Interviewer: A loop tryptophan stands out at this site on a DUF488 domain-containing protein from Gilvimarinus.

The target sequence is: MKPVVAIKRLYDNASPQDGMRILVDRLWPRERKREDLNIDDWQQHAAPSNGLRQCWLRGELTPEAFSHAYRNELNNNPDNLTLLLRHARNGRLTLLSANRDPNQSPLPILRQYLLDTLAEEDRHCQSEPSSPICYGQAAKTKP

The starting minibinder, 71 residues long, is: ERLDYEKMTREEVEDVLENIIGPDLEYVLKLAAKDPPSDFERGQIILRGDTVSTGLELAAKRLRKIENGEN

This is the structural model for those sequences.
Amino acid sequence: MKPVVAIKRLYDNASPQDGMRILVDRLWPRERKREDLNIDDWQQHAAPSNGLRQCWLRGELTPEAFSHAYRNELNNNPDNLTLLLRHARNGRLTLLSANRDPNQSPLPILRQYLLDTLAEEDRHCQSEPSSPICYGQAAKTKP
Amino acid sequence: ERLDYEKMTREEVEDVLENIIGPDLEYVLKLAAKDPPSDFERGQIILRGDTVSTGLELAAKRLRKIENGEN
Repeated sequence: MKPVVAIKRLYDNASPQDGMRILVDRLWPRERKREDLNIDDWQQHAAPSNGLRQCWLRGELTPEAFSHAYRNELNNNPDNLTLLLRHARNGRLTLLSANRDPNQSPLPILRQYLLDTLAEEDRHCQSEPSSPICYGQAAKTKP
Repeated sequence: ERLDYEKMTREEVEDVLENIIGPDLEYVLKLAAKDPPSDFERGQIILRGDTVSTGLELAAKRLRKIENGEN
């Protein structure tokens, strides 16, 4: 199954097509109960660290510098992404943020990082072409 | 959610103080008043407190620039 990773605002209406709905903000939404948010999980540690977040809020980083620093945090803490990668492989994953525009949040960076990671795993299987499993699957799933 | 304080009018800064920073501070104080806050709540107090402090500093800097006639 081809992985699908979507981005949506936490407060927009949930859809059955969202699949696994996972909040990825460092802060819990103010004064909200979990049962009122219609989320499956909260992955606080997949969000940028507080230090990086504060540098961003203070205007000390360009968007490019922020993106580079956040990707470095993800590279250095791969265990924080295990559940997100599993959900993306097993169906549809929707990343949620309370940000008014989640496309201006860190979520697009995280989304692309997850997709790149899954593609790299798939390329590893293709690099062993003599295996019957990899040979049949890798050759037929590429366009 | 980075706000661009350098482009804000005085009225926009006042709106941020009233509708974003103030309510966040009230919430932090509500959590801190618990007897005791949970470990989760202590973490939220620290993270939100840091955010409130940053917002107040940036708002104050912007208001000073407006008072001095700077863009």

How do they meet?

Designer: All structures and outcomes here are computed, not measured. The binder's second helix carries F40 and Q44 against that tryptophan, the target's W28, and continues along the target helix spanning N50 to R58. The first helix meets target R30 and E31. Each variant mutates the parent, meaning the best binder so far.

Interviewer: What does E57V/L58F do?

Designer: It ranks far worse. On the second helix, E57 forms a salt bridge with target R58, while L58 only grazes the target. Valine cannot keep that charge pairing, but the variant has no reliable placement, so the cause is uncertain.

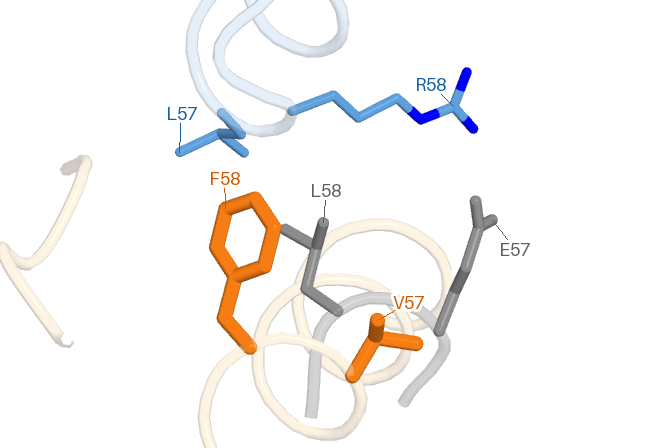
E57V/L58F beside target L57 and R58, with old side chains gray, new ones orange and target residues blue. Each close-up shows one of several predicted models, with close polar atoms joined by dashes; only those that persist from model to model count as bonds in the text.

Interviewer: And Q44V/E57W?

Designer: The modelled interface deteriorates sharply, leaving no trustworthy pose. Binder Q44 normally lies against target W28 and hydrogen-bonds to its backbone. Valine's side chain cannot make that bond, and tryptophan cannot replace E57's salt bridge. Either loss could matter.

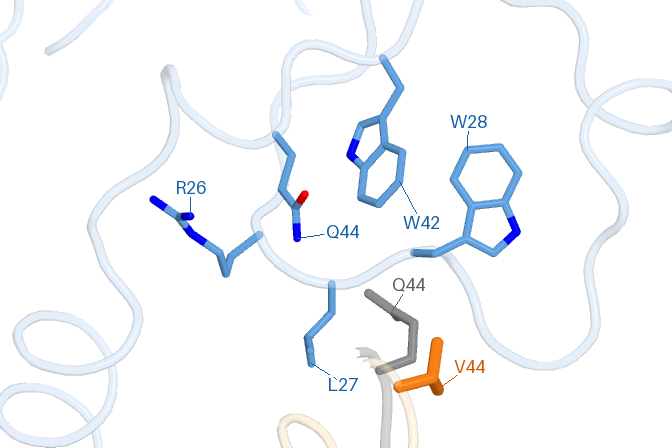
Q44V near target L27, W28 and W42.

Interviewer: What about R48Y/D50F/N68K?

Designer: It ranks worse. Within the second helix, Y48 adds a hydrogen bond to target R30's backbone, but F50 gives up the bond to target N50, and binder T51 loses its bond to target Q54. Position 68 makes no lasting contact. The polar losses may outweigh the gain.

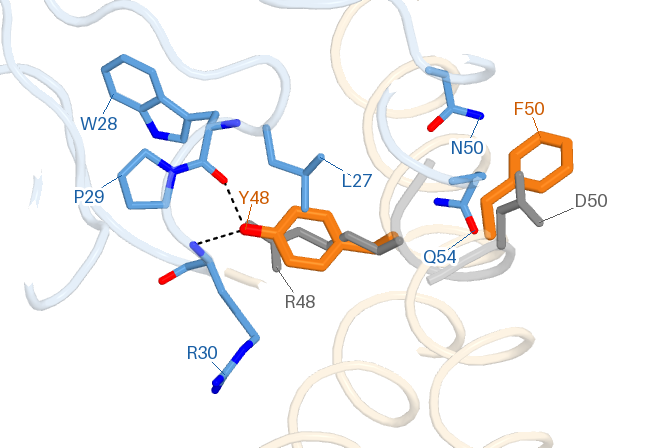
R48Y/D50F with target W28, R30, N50 and Q54.

Interviewer: How does R2V/T51H fare?

Designer: It underperforms badly in silico. R2, in the binder's opening loop, rests against target W56, L57 and G59 and bonds to L61's backbone; valine reaches only W56. H51 merely brushes target R53 and Q54, where threonine forms hydrogen bonds.

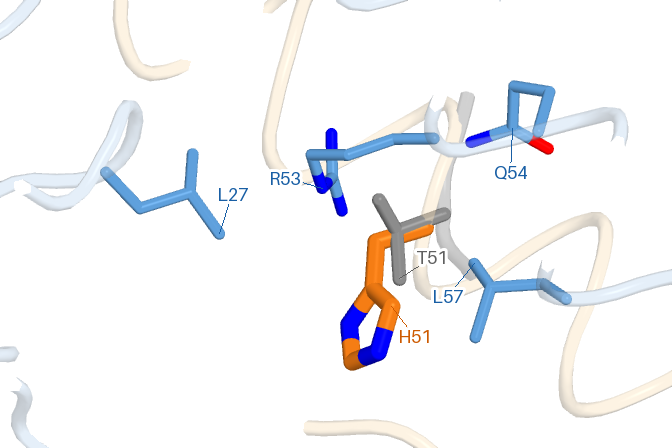
T51H beside target R53, Q54 and L57.

Interviewer: What happens with D24W/D50H?

Designer: The modelled interaction gets much weaker, with no dependable pose. The parent's D24, on the first helix, pairs with target R30, and its D50 bonds to target N50. Removing both carboxylates plausibly loosens both helices from this arginine-rich surface.

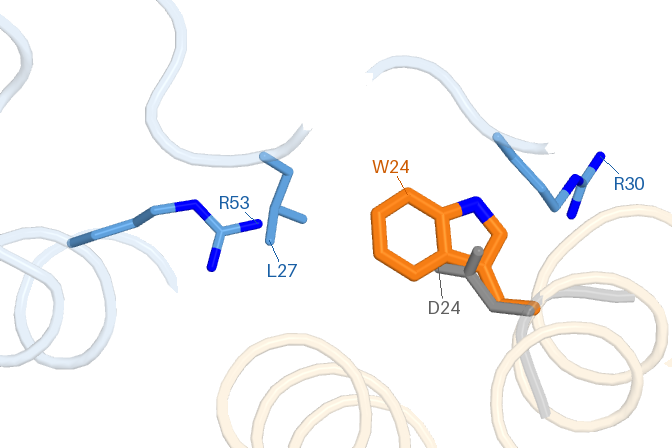
D24W overlaid on the parent's pose, near target L27, R30 and R53.

Interviewer: And T9S/T54I?

Designer: This ranks far better and becomes the parent. On the second helix, I54 trades threonine's hydrogen bonds to target Q54 and R58 for packing across Q54, L57 and R58. Binder T51 also loses its bond to Q54. Isoleucine probably suits the leucine and the carbon-rich stems of its neighbours. Loop position 9 has no stable contact, though the mutations are not tested separately.

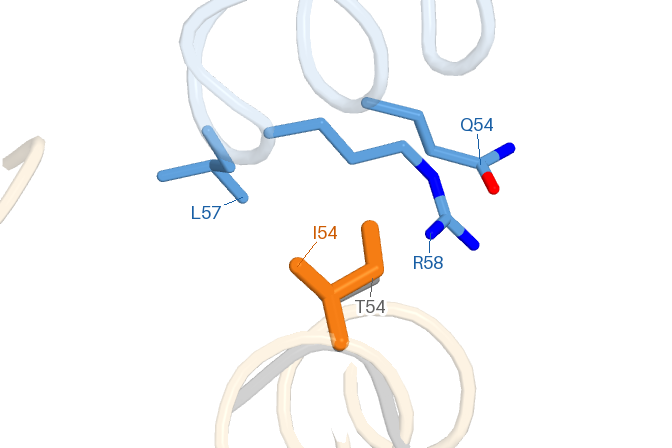
T54I with target Q54, L57 and R58.

Interviewer: What comes of R2F/T51N?

Designer: It is predicted to diminish binding greatly. N51 keeps the bond to target R53, but F2 touches only target W56, losing arginine's backbone bonds to W56 and L61. New contacts elsewhere, including binder L58 against target R58, apparently cannot compensate.

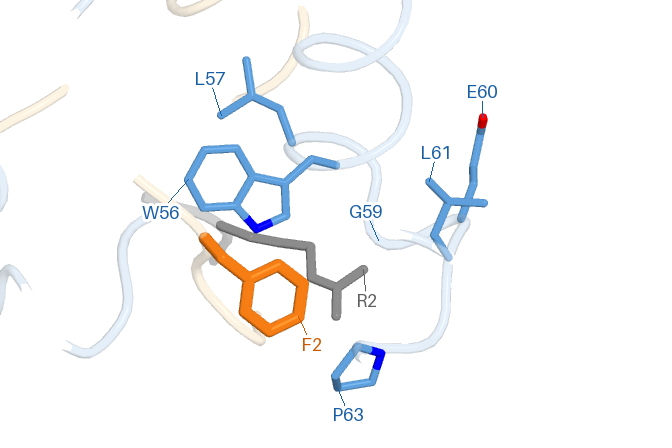
R2F near target W56, L57, G59 and L61.

Interviewer: How about R2H/L47Y/D50L?

Designer: It ranks far worse. H2 retains only target W56, Y47 on the second helix loses leucine's contact with target R26, and L50 cannot bond to target N50. Binder Q44's bond to target W28 also disappears, so no single mutation can be blamed.

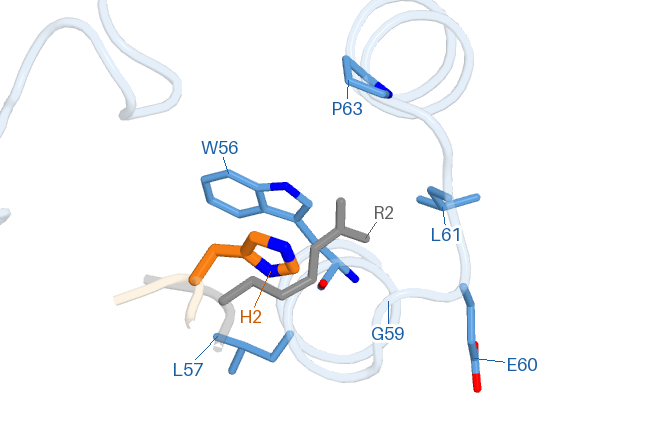
R2H near target W56, L57, G59 and L61.

Interviewer: What does D24W/Q44N give?

Designer: A much weaker modelled interaction, without a credible pose. Tryptophan removes the charge facing target R30. Asparagine keeps glutamine's amide but is a carbon shorter, so it may not reach target W28's backbone.

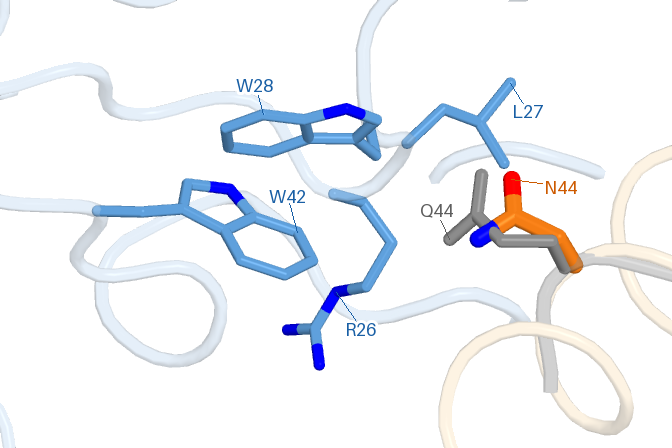
Q44N overlaid on the parent's pose, near target W28 and W42.

Interviewer: And E1N/I54T?

Designer: It underperforms in silico. N1, at the binder's tip, gains a hydrogen bond to target N99, T54 bonds to target Q54 and R58 again, and T51 regains its bond to Q54. Added hydrogen bonds need not help, since polar groups must shed water to form them. This reversal supports a preference for isoleucine at 54.

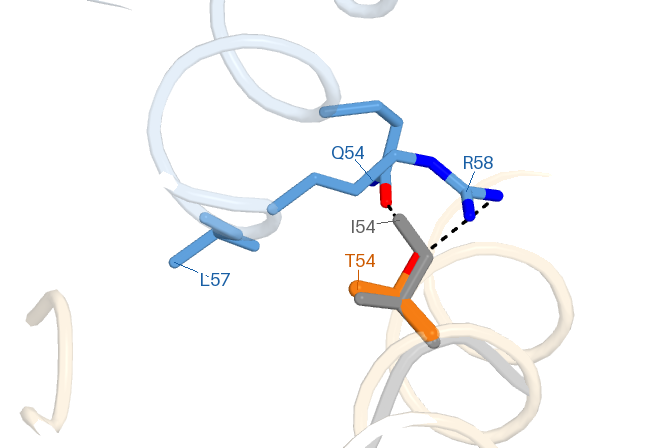
I54T with target Q54, L57 and R58.

Interviewer: Where does Y27N/L47F/R48Y land?

Designer: It ranks far worse, and its placement is unresolved. In the parent, first-helix Y27 lies against target R30 and E31, and L47 fits against target R26, L27 and N50. Shrinking one and enlarging the other might spoil both fits; Y48's part is unclear.

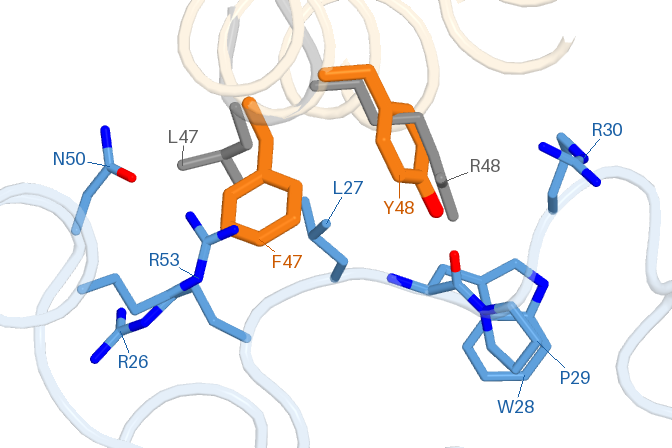
L47F/R48Y overlaid on the parent's pose, near target R26, L27, R30 and N50.

Interviewer: What about P23N/Y27F/D50T?

Designer: The modelled interface deteriorates greatly. Position 23 still skims target R30, and F27 keeps tyrosine's packing, while T50 loses the bond to target N50. That loss may contribute, but the contacts hardly explain so large a drop.

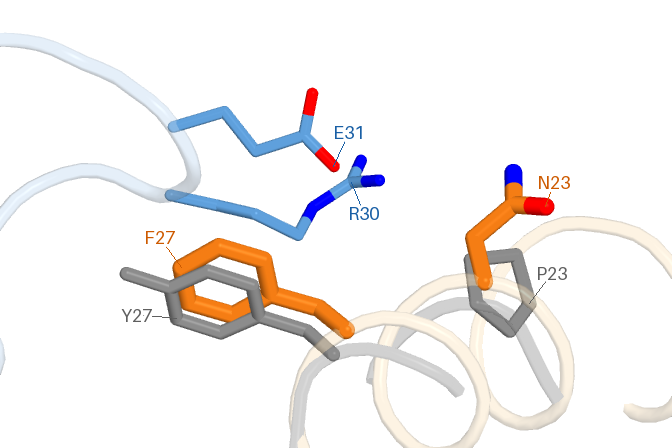
P23N/Y27F beside target R30 and E31.

Interviewer: How does D15Y/G43E/R48Y compare?

Designer: The modelled interface improves, and all three mutations carry forward. On the second helix, E43 hydrogen-bonds to the target's Q44, which glycine has no side chain to reach. Y48 keeps arginine's contacts with target L27, W28 and R30 and adds a bond to R30's backbone. Binder L47's backbone also bonds to target R53, while Y15 makes no persistent contact. Since R48Y appears in poorer variants too, it cannot take the credit alone.

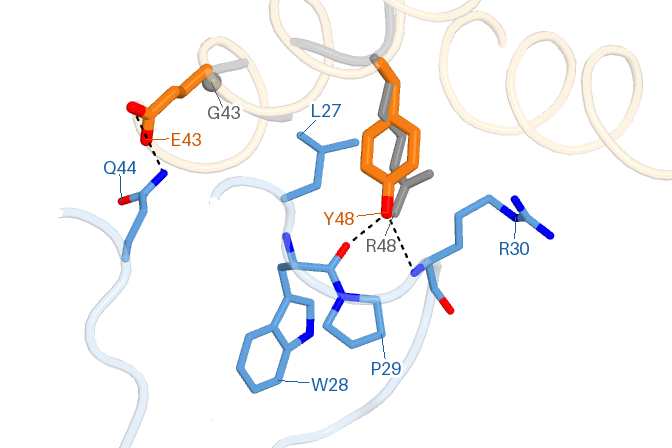
G43E/R48Y with target L27, W28, R30 and Q44.

Interviewer: And E43F/I46F/L47Q?

Designer: The modelled interaction gets far weaker. F43 touches the target's Q44 without bonding, F46 finds no stable partner, and Q47 keeps only target L27. Binder Q44 also stops packing against target W28. A polar amide at 47 seems a poor substitute for leucine.

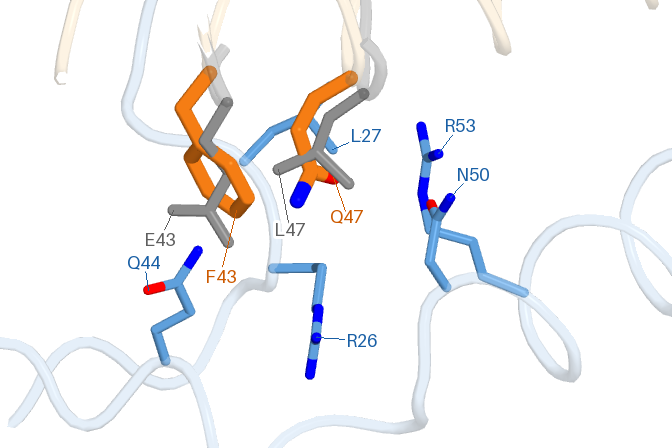
E43F/L47Q near target R26, L27, Q44 and N50.

Interviewer: What follows from Y27K/Y48F/I54Y?

Designer: It underperforms severely in silico, with no convincing pose. Lysine puts a positive charge near target R30, phenylalanine lacks Y48's hydroxyl, and tyrosine may crowd the space isoleucine fills. These remain possibilities only.

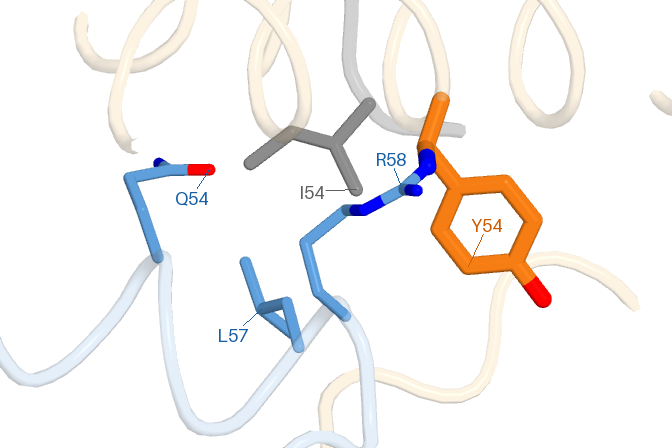
I54Y with target Q54, L57 and R58.

Interviewer: What about E6D/D50N/T51S?

Designer: It ranks about the same, so the parent stays. The new asparagine bonds to target N50 and Q54, and serine keeps the bond to target R53, although binder E43 loses its bond. Loop position 6 has no lasting contact. Small polar replacements appear tolerable when they preserve these partners.

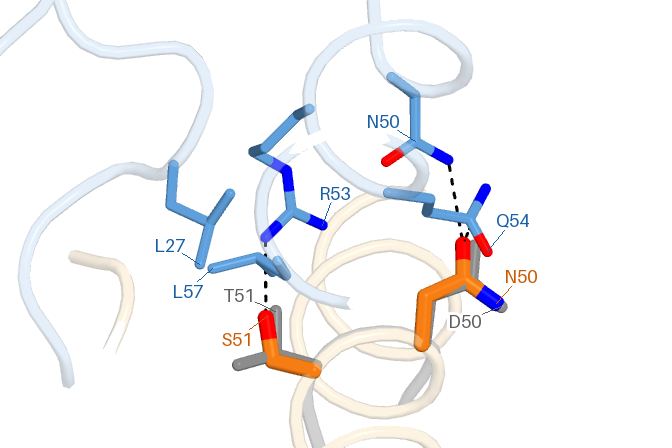
D50N/T51S beside target N50, R53 and Q54.

Interviewer: How does E1D/Y48M do?

Designer: It is predicted to diminish binding. In this parent, E1 touches target N99 and holds R100 through a salt bridge and a backbone bond; the shorter aspartate loses that hold. M48 still lies against target L27 and R30 but lacks tyrosine's bonds to the loop backbone. Both losses may count.

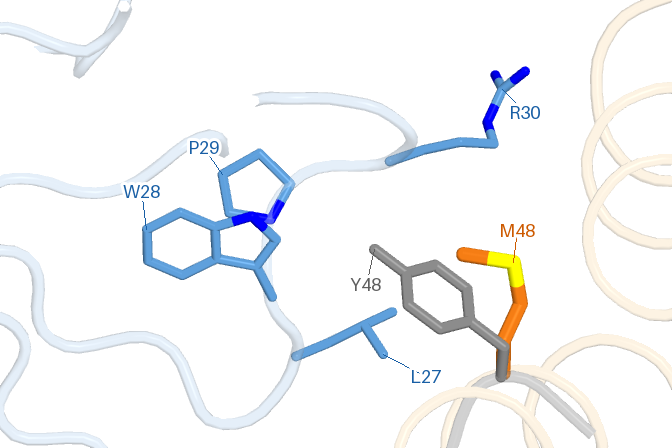
Y48M near target L27, W28 and R30.

Interviewer: And R2Y/P23Y/Y27K?

Designer: It ranks far worse. Y23 gains packing against target R30 and E31 and a bond to E31's backbone, but K27 disengages and Y2 keeps only target W56. Binder K30 also loses its salt bridge to E31, Q44 its packing against W28, and Y48 its bond to R30. The local gain seems too small to offset such scattered losses.

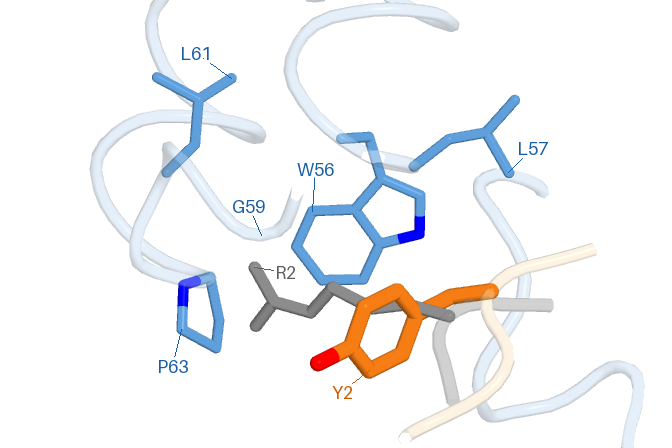
R2Y near target W56, L57, G59 and L61.

Interviewer: Which design is best overall?

Designer: The one carrying T9S/D15Y/G43E/R48Y/T54I, which ranks far better than the start and has a confidently predicted interface.

Its sequence is: ERLDYEKMSREEVEYVLENIIGPDLEYVLKLAAKDPPSDFEREQIILYGDTVSIGLELAAKRLRKIENGEN

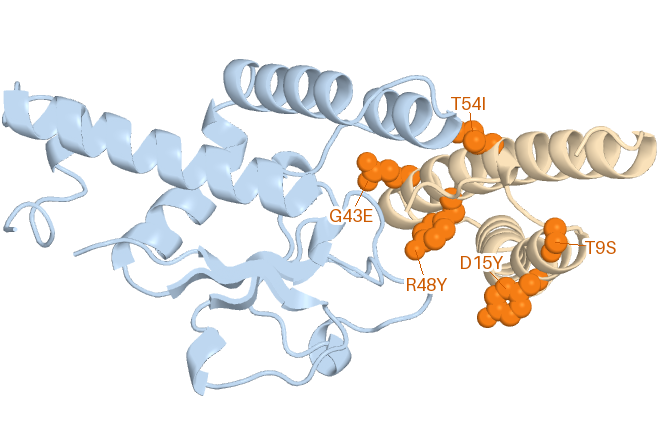
The final complex, with the target pale blue, the binder pale orange and side chains that differ from the start as orange spheres.

Interviewer: What does this target want from a binder?

Designer: The predictions favor a helix combining aliphatic packing with well-placed hydrogen bonds. Binder L47 and I54 supply packing around target L27 and L57 respectively. F40 covers target W28 and W42, while binder Q44 and Y48 bond to the backbone of the W28 loop. Positions 50 and 51 suit small polar residues that reach target N50 and R53, and E43 can engage the target's Q44.

Around that helix, they favor complementary charges: binder E1 with target R100, D24 with R30, and K30 with E31, with an aromatic ring at binder position 27 alongside. At position 2, arginine reaches target backbone that valine and the aromatic replacements miss.

They disfavor shortening binder Q44, removing the acids at 24 or 57, and putting bulky rings at 47, 50 or 54. Because every variant combines mutations, these single-position preferences remain inferences.